Reshaping a minibinder against a plant BAG domain

The starting design was a 92-residue minibinder that laid its third helix along a helical face of a BAG domain-containing protein from flowering plants (Mesangiospermae). The structures and effects described here came from a predictive model rather than measurement, and may not reflect real binding.

The target sequence was: MRKNSRIQSAHRAISSVTMEVDKLAEQVSAIEKSISSGIKVPEVQITTLIEMLMRQALKLDSISAEGDATSLKNLQGKRVQKCVETLDVLKISNAKVKPVIVTTKWETFDPPRALAQWEIFD

The starting binder was: MLEELAERLERLIRELESSRGMSSEEKLRLIIRIASLFQEYLREAEREGISADSEEVRKLRWKIRFSFYKPARRNGDFSEEQIREIAKILLQ

Folding the sequences together gives this model.
């Protein structure tokens, strides 16, 4: 009776993908939060995450699922697609984030020197 | 014209999907053409004020990605370097 073994294998494969997608989705969320807070992320971080998500999409496509495993497979496929689409949008937003300027100067928060310059001007 | 670019992309994607007899080199060349044309499509969409997040752009992008990654990752048709190079084009 090998049918139950194949069903178990499909469920294990989908579960493995689900666990990895959960992990990757957390990273998508973290990038989204960083960019919305005005913090630029390395573009390679976004593109690497897209690549990792696409690998999970292919794993799902290769799984022959029956019964309730079909709905689980379809759910994870839609999650992966949504994550990739979110990253596409974030890549555009990230490109518009300016590098943190504070690395240059604390120009208004150095009272002794800033005060002298301000007073001299007028 | 954006509509003309989309029609050309759909034709090339269908050609890739029916590529059973194609060599890995022929597939790679077709994928590079698709990726390059999609970048032109994105530039034209931006000029016309069409959001990259619109449903039509999202559907086309997903179709292109899957048509690339299936031969690349499932079939092993391309080297890791080739995959990275094409992914860069697709993700610009």
């Amino acid at each position: 009776m090998r049918k139950n073994s194949r069903i178990q294998s499909a469920h294990r494969a989908i579960s493995s993908v689900t666990m990895e997608v959960d992990k990757l989705a957390e990273q998508v969320s973290a990038i989204e939060k960083s960019i919305s807070s005005g913090i630029k992320v390395p573009e390679v971080q976004i593109t690497t995450l897209i690549e990792m998500l696409m690998r999970q999409a292919l794993k799902l496509d290769s799984i022959s699922a029956e019964g309730d495993a079909t709905s689980l497979k379809n759910l994870q496929g839609k999650r992966v697609q949504k994550c990739v689409e979110t990253l596409d949008v974030l890549k555009i937003s990230n490109a518009k984030v300016k590098p943190v300027i504070v690395t240059t100067k604390w120009e208004t928060f150095d009272p002794p020197r800033a005060l002298a310059q301000w007073e001299i001007f007028d | 014209m954006l509509e003309e670019l989309a029609e050309r992309l759909e034709r090339l994607i269908r050609e890739l999907e029916s590529s059973r007899g194609m060599s890995s080199e022929e597939k790679l060349r077709l994928i590079i053409r698709i990726a390059s044309l999609f970048q032109e499509y994105l530039r034209e969409a931006e000029r016309e004020g069409i959001s990259a997040d619109s449903e039509e752009v999202r559907k086309l992008r997903w179709k292109i990605r899957f048509s690339f990654y299936k031969p690349a990752r499932r079939n092993g048709d391309f080297s890791e370097e080739q995959i990275r190079e094409i992914a860069k084009i697709l993700l610009q």

In the middle of the interface, binder Trp62, Phe66 and Tyr69 covered a largely nonpolar patch formed by the target's Met54, Ala57, Leu58 and Val84. Arginines surrounded them and paired with the target's acids: Arg58 with Glu85, Arg61 and Arg65 with Asp88, Arg73 with Glu51, and Arg74 with Asp61. Each candidate was made from the current lead, the best design up to that point, and every change below is to the binder.

The first candidate carried Phe66→Ala, Arg74→Phe and Gln92→Asp, and its predicted affinity declined from the start. Phe66 had rested on the target's Ala57, Leu58 and Asp61, whereas the small alanine only grazed Met54. Phe74 could not replace the salt bridge to target Asp61, Asp92 sat near the like charge of target Glu43, and the binder shifted. Any of these could have contributed.

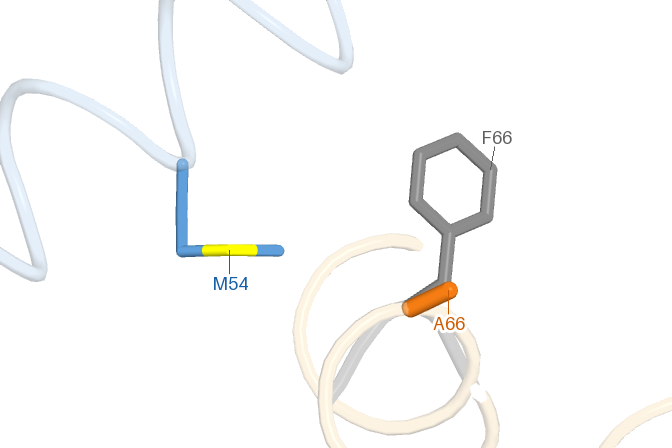
Phe66→Ala near target Met54, with the old binder laid onto the new pose; close-ups show the old side chain gray, the new one orange and target residues blue. Here and below, any dashes link polar atoms that lie close in one sampled model; only those that persist from model to model count as bonds in the text.

Arg65→Glu with Arg73→Lys weakened the modelled interaction. Arg65 had lain across the target's Met54 and Val84 to reach Asp88, which a glutamate would be expected to repel. The binder settled differently, with Glu65 pairing with target Arg55 and Lys73 with target Asp61, while Tyr69 lost its hydrogen bond to target Glu51. The new salt bridges apparently did not repay the loss of the original arrangement.

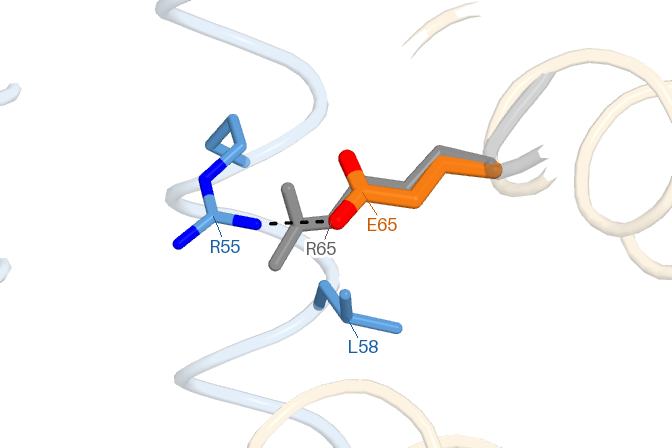
Arg65→Glu with target Arg55 and Leu58, the old binder laid onto the new pose.

Where Arg58→Tyr and Arg65→Lys were made, predicted affinity fell sharply. The complex could no longer be placed reliably, so the new contacts were unknown. Tyrosine gave up the charge that had paired with target Glu85. Lysine kept its charge, but may have been a poor substitute for arginine's longer reach and flat guanidinium at target Asp88.

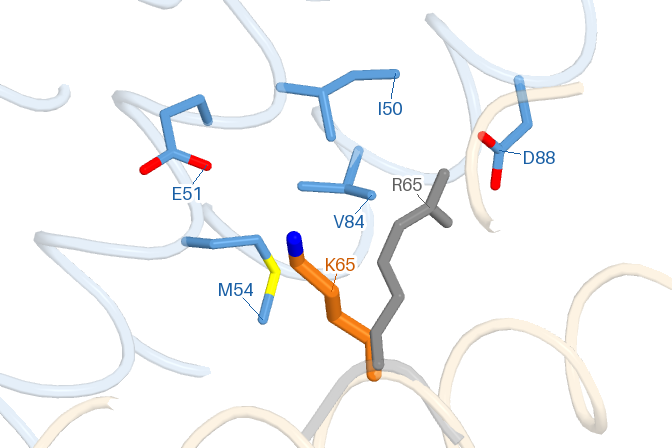
Arg65→Lys laid onto the earlier design's pose, near target Met54, Val84 and Asp88.

For Tyr69→Lys, Glu80→Ala and Ile83→Tyr, computed binding deteriorated greatly, leaving no dependable pose. Glu80 and Ile83, on the fourth helix, had made little or no contact. Tyr69 had both hydrogen-bonded to the target's Glu51 and covered Met54 and Leu58, which made loss of its ring the likeliest cause.

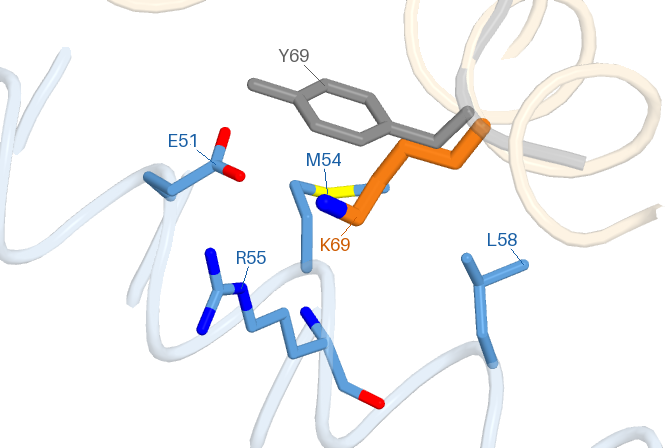
Tyr69→Lys laid onto the earlier design's pose, among target Glu51, Met54, Arg55 and Leu58.

The combination of Arg61→Met, Tyr69→Gln and Glu80→Ala hurt predicted binding badly. Again the docking was uncertain. Methionine could not keep the salt bridge to target Asp88, and glutamine, though able to hydrogen-bond, offered no broad ring to the nonpolar patch.

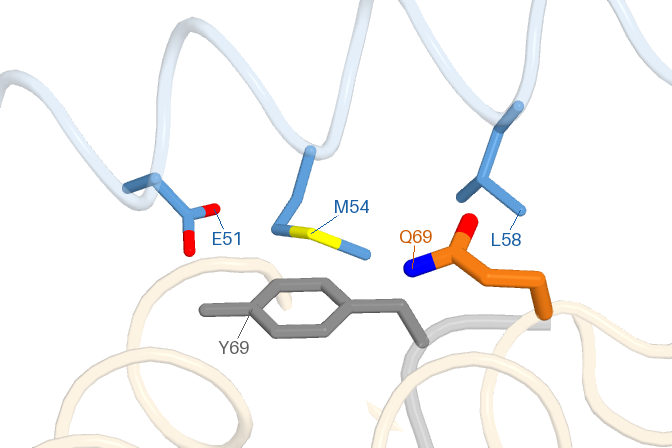
Tyr69→Gln laid onto the earlier design's pose, beside target Glu51, Met54 and Leu58.

With Trp62→Ser and Arg73→Asn, expected affinity showed a steep decline, and no convincing binding mode emerged. Trp62 had spanned the target's Met54, Ala57, Gln81 and Val84, a surface that serine was presumably too small and polar to cover. Asn73 also lacked the charge that had engaged target Glu51.

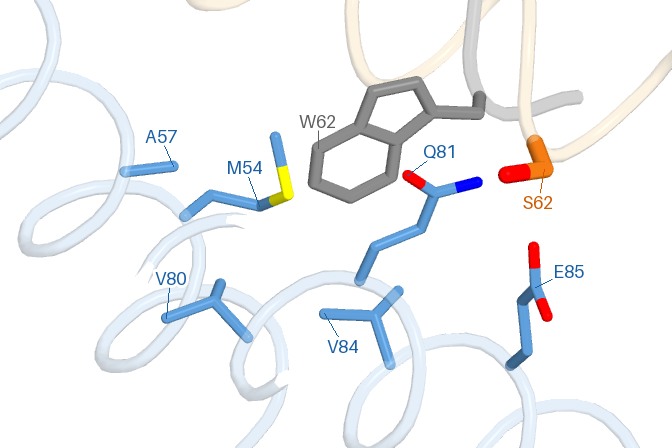
Trp62→Ser facing target Met54, Ala57, Gln81 and Val84.

Arg58→Gly together with Trp62→Phe strengthened the predicted interaction. Phe62 kept the tryptophan's contacts with target Met54, Gln81 and Val84, though not Ala57. Gly58 surrendered the salt bridge to target Glu85, while farther along Arg74 came to rest against target Leu58. Perhaps less bulk let the helix seat better, but neither change could be credited alone. This became the current lead, and both changes were carried forward.

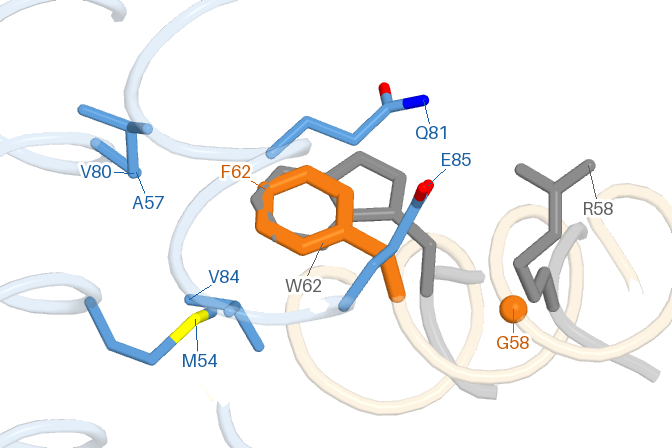
Trp62→Phe and Arg58→Gly, with target Met54, Gln81, Val84 and Glu85.

When Ala52→Arg and Phe62→Met were introduced, modelled affinity dropped a long way, and the binder's position became uncertain. Ala52, in a loop, had only brushed target Ile92. Methionine kept position 62 hydrophobic, so the site may have needed a rigid, flat ring, although the bulky new arginine could also have interfered.

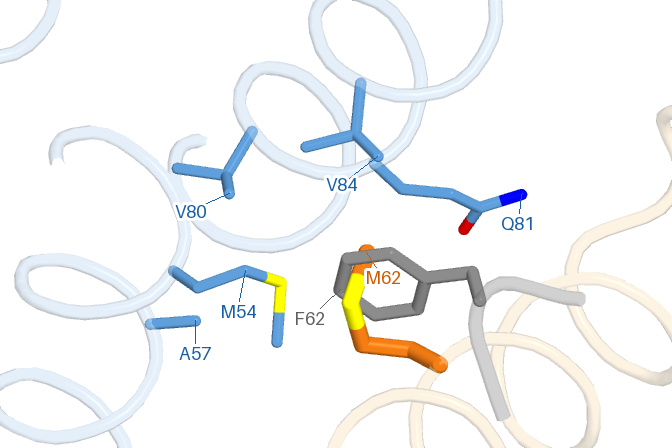
Phe62→Met near target Met54, Ala57, Gln81 and Val84.

For Asp53→Ala and Ala87→Thr, predicted binding improved over the current lead. Loop residue 53 lay against target Val89 before and after, and a methyl group plausibly suited that nonpolar neighbour better than a carboxylate. Position 87, on the fourth helix, made no lasting target contact in either form, so its share was unclear. Both changes passed into the new lead.

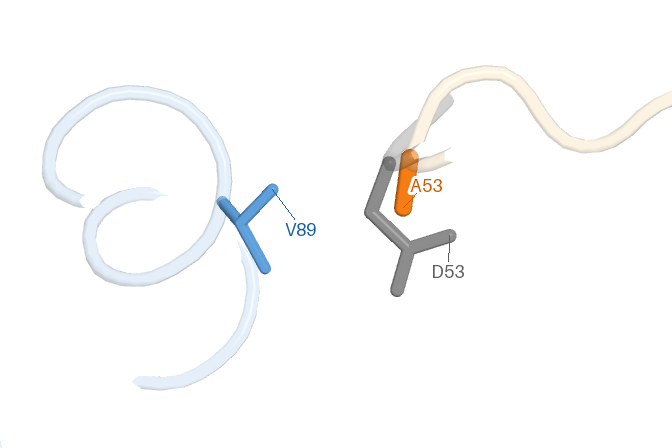
Asp53→Ala beside target Val89.

The set of Glu55→Tyr, Phe62→His and Phe66→Ile was very damaging to computed binding, and gave no trustworthy pose. Glu55 had only skimmed target Lys82, but the two phenylalanines had covered the patch around target Met54. Histidine is more polar, and β-branched isoleucine is shorter and less suited to a helix, so that cover probably suffered.

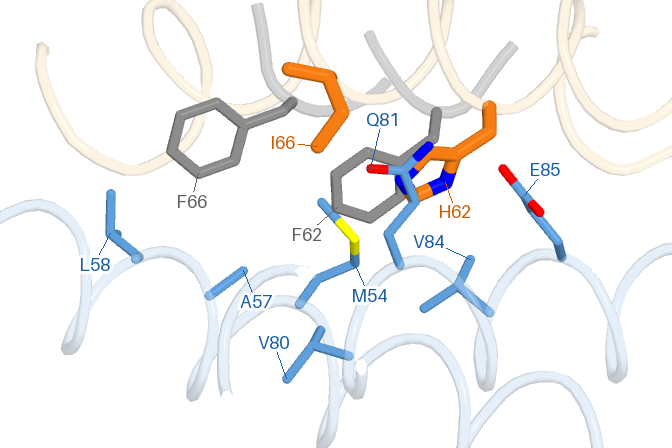
Phe62→His and Phe66→Ile, with target Met54, Ala57, Leu58 and Val84.

Leu2→Ser, Leu28→Glu and Leu91→Asp brought an improvement in predicted affinity. Positions 2 and 28, on the first and second helices, had no persistent contact with the target. Leu91 had by then been only glancing off target Lys91, and the aspartate formed a salt bridge with it. That was the most direct explanation, though effects of the other two were not excluded. All three were kept in the new lead.

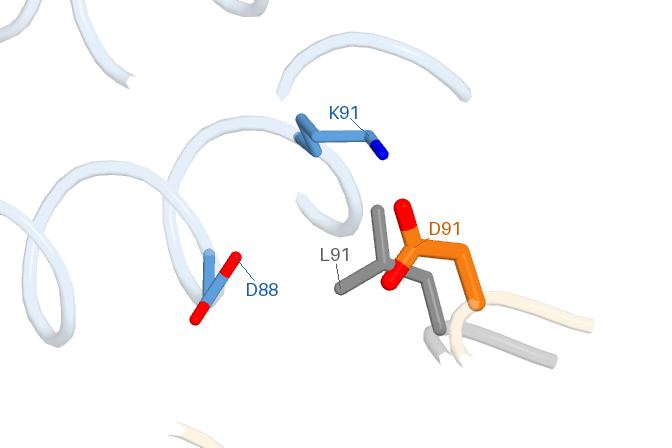
Leu91→Asp with target Asp88 and Lys91.

Glu55→Met, Lys70→Ile and Arg74→Val greatly weakened the expected interaction, and the complex lost a well-defined arrangement. In the current lead, Glu55 paired with target Lys82, while Lys70 and Arg74 both lay on target Leu58 and paired with Asp61. Arg74 also hydrogen-bonded to that leucine's backbone. Nonpolar side chains could supply none of these polar links, which probably explained the loss.

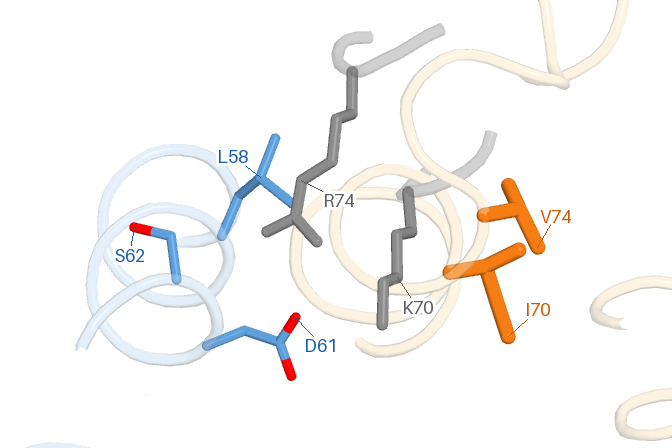
Arg74→Val and Lys70→Ile laid onto the earlier design's pose, near target Leu58, Asp61 and Ser62.

Where Lys59→Arg, Arg65→Thr and Tyr69→Phe were made, predicted affinity plunged, with no reliable placement of the binder. Lys59 had been marginal, just reaching the target's Gln81 and Glu85. Threonine was likely too short to cover target Ile50 and Met54 as Arg65 now did, and had no charge for Asp88. Phe69 lacked the hydroxyl for target Glu51, though the cost of that alone was unknown.

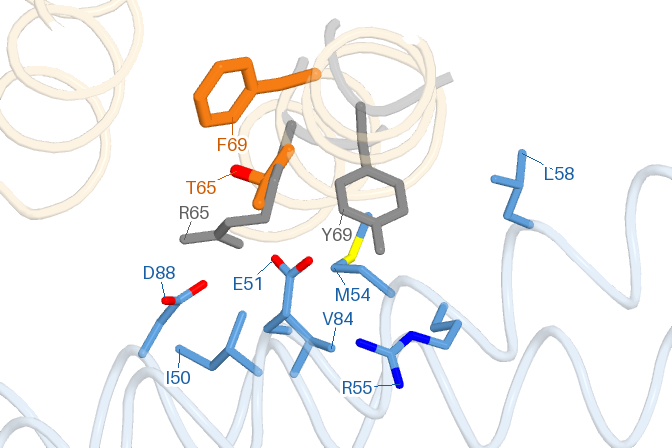
Tyr69→Phe and Arg65→Thr laid onto the earlier design's pose, with target Ile50, Glu51, Met54 and Asp88.

For Lys59→Ile, Phe66→Lys and Tyr69→Gln, modelled binding deteriorated. Ile59 stayed peripheral. Lys66 gained a salt bridge to target Asp61, but Arg74 lost its own, along with its contact on target Leu58. Both Lys66 and Gln69 touched target Met54, yet neither covered Leu58, and Gln69 made no hydrogen bond to Glu51. Arg73 moved onto that leucine, seemingly without making up for the rings.

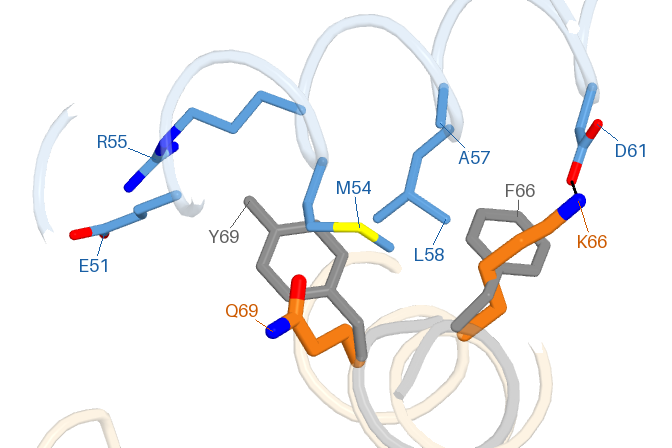
Phe66→Lys and Tyr69→Gln, with target Glu51, Met54, Leu58 and Asp61.

The Lys59→Gln, Arg65→Asn and Phe66→Tyr changes hurt predicted binding severely and left the pose unresolved. Asparagine was short and neutral where arginine had stretched to target Asp88, consistent with the earlier losses involving position 65. Tyr66 might also have brought an unwelcome hydroxyl toward the target's Ala57 and Leu58.

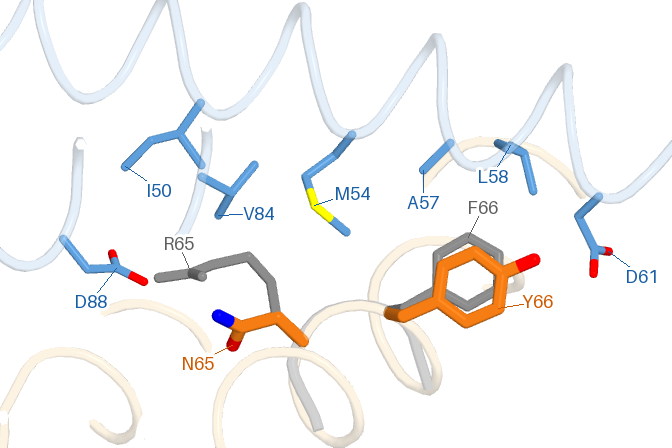
Phe66→Tyr and Arg65→Asn laid onto the earlier design's pose, near target Met54, Ala57, Leu58 and Asp88.

With Glu28→Tyr and Arg65→Tyr, computed affinity declined from the current lead. Position 28 remained out of the interface. Tyr65 lay against the target's Ile50, Met54 and Val84, and hydrogen-bonded to Asp88 in place of the salt bridge. Meanwhile Tyr69 came away from target Arg55 and Leu58, and Arg74 from Leu58, suggesting that a good local fit had cost packing farther along the helix.

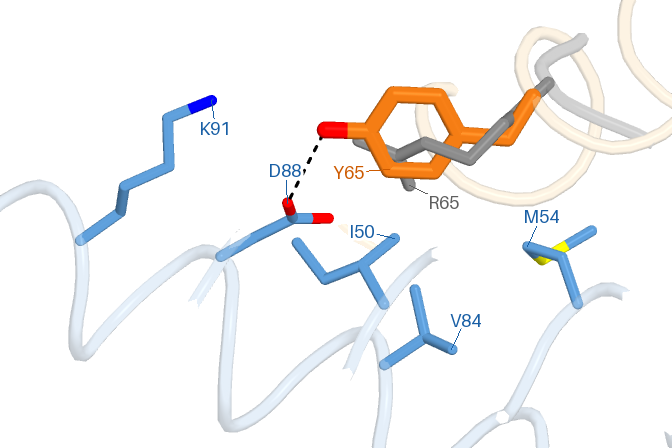
Arg65→Tyr among target Ile50, Met54, Val84 and Asp88.

Phe62→Tyr with Arg74→Glu weakened the predicted interaction drastically. Tyr62 retained the contacts with target Met54, Gln81 and Val84. Glu74, however, lost the arginine's hold on target Leu58 and put a negative charge next to Asp61, even as Arg73 picked up contact with the leucine. The charge reversal was the stronger suspect, although a penalty for the added hydroxyl remained possible.

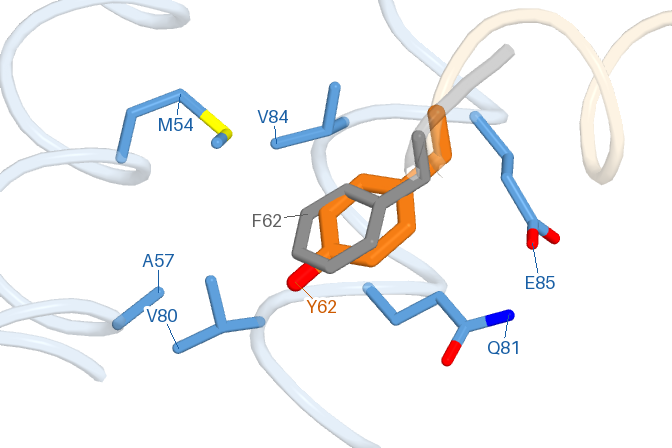
Phe62→Tyr with target Met54, Ala57, Gln81 and Val84.

Where Glu55→Gln, Lys59→Leu and Tyr69→Met were made, expected affinity fell. Gln55 lost the salt bridge to target Lys82, Met69 made no stable contact, and Leu59 settled against the target's Glu85 and Val89. The binder shifted, with Val57 reaching target Ile92 and Arg61 reaching Lys91 and the backbone of Asp88. In exchange, Ala53 left target Val89, Phe62 left Met54 and Phe66 left Leu58, so gains at the edge apparently failed to offset losses at the centre.

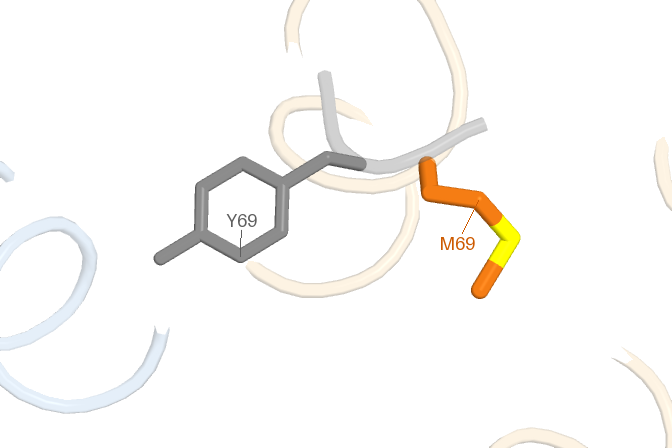
Tyr69→Met, with the old binder laid onto the new pose and no target residue close enough to draw.

The best design overall was therefore the one combining Leu2→Ser, Leu28→Glu, Asp53→Ala, Arg58→Gly, Trp62→Phe, Ala87→Thr and Leu91→Asp. It was predicted to bind far better than the start, through a confidently modelled interface.

Its sequence was: MSEELAERLERLIRELESSRGMSSEEKERLIIRIASLFQEYLREAEREGISAASEEVGKLRFKIRFSFYKPARRNGDFSEEQIREITKILDQ

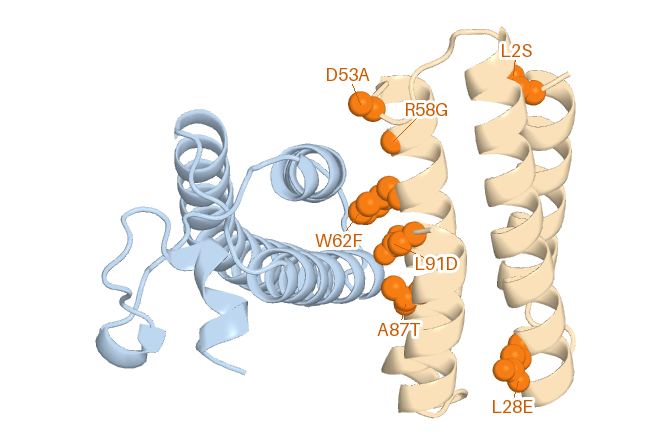
The whole final complex, target pale blue and binder pale orange, with side chains that differ from the start as orange spheres.

Since the changes always came in groups, the preference at any one position remained an inference. The predictions favored a row of rings on the binder's third helix: Phe62 over the target's Met54, Gln81 and Val84, Phe66 over Ala57 and Leu58, and Tyr69 over Met54 and Leu58 with a hydrogen bond to Glu51. Around them they favored long, positive side chains, with Arg65 and Arg61 toward target Asp88, Arg73 toward Glu51, and Lys70 and Arg74 toward Asp61. At the rim, they favored acids at binder positions 55 and 91, facing target Lys82 and Lys91, and a small nonpolar residue at 53 against target Val89. The salt bridge from binder position 58 appeared dispensable, at least alongside Phe62.

The predictions argued against trading the central rings for small, flexible or charged side chains, replacing Arg65 even with lysine, or placing acids opposite the target's Asp61 and Asp88. Above all, they favored keeping the patch around target Met54 and Leu58 covered over gaining new contacts at its expense.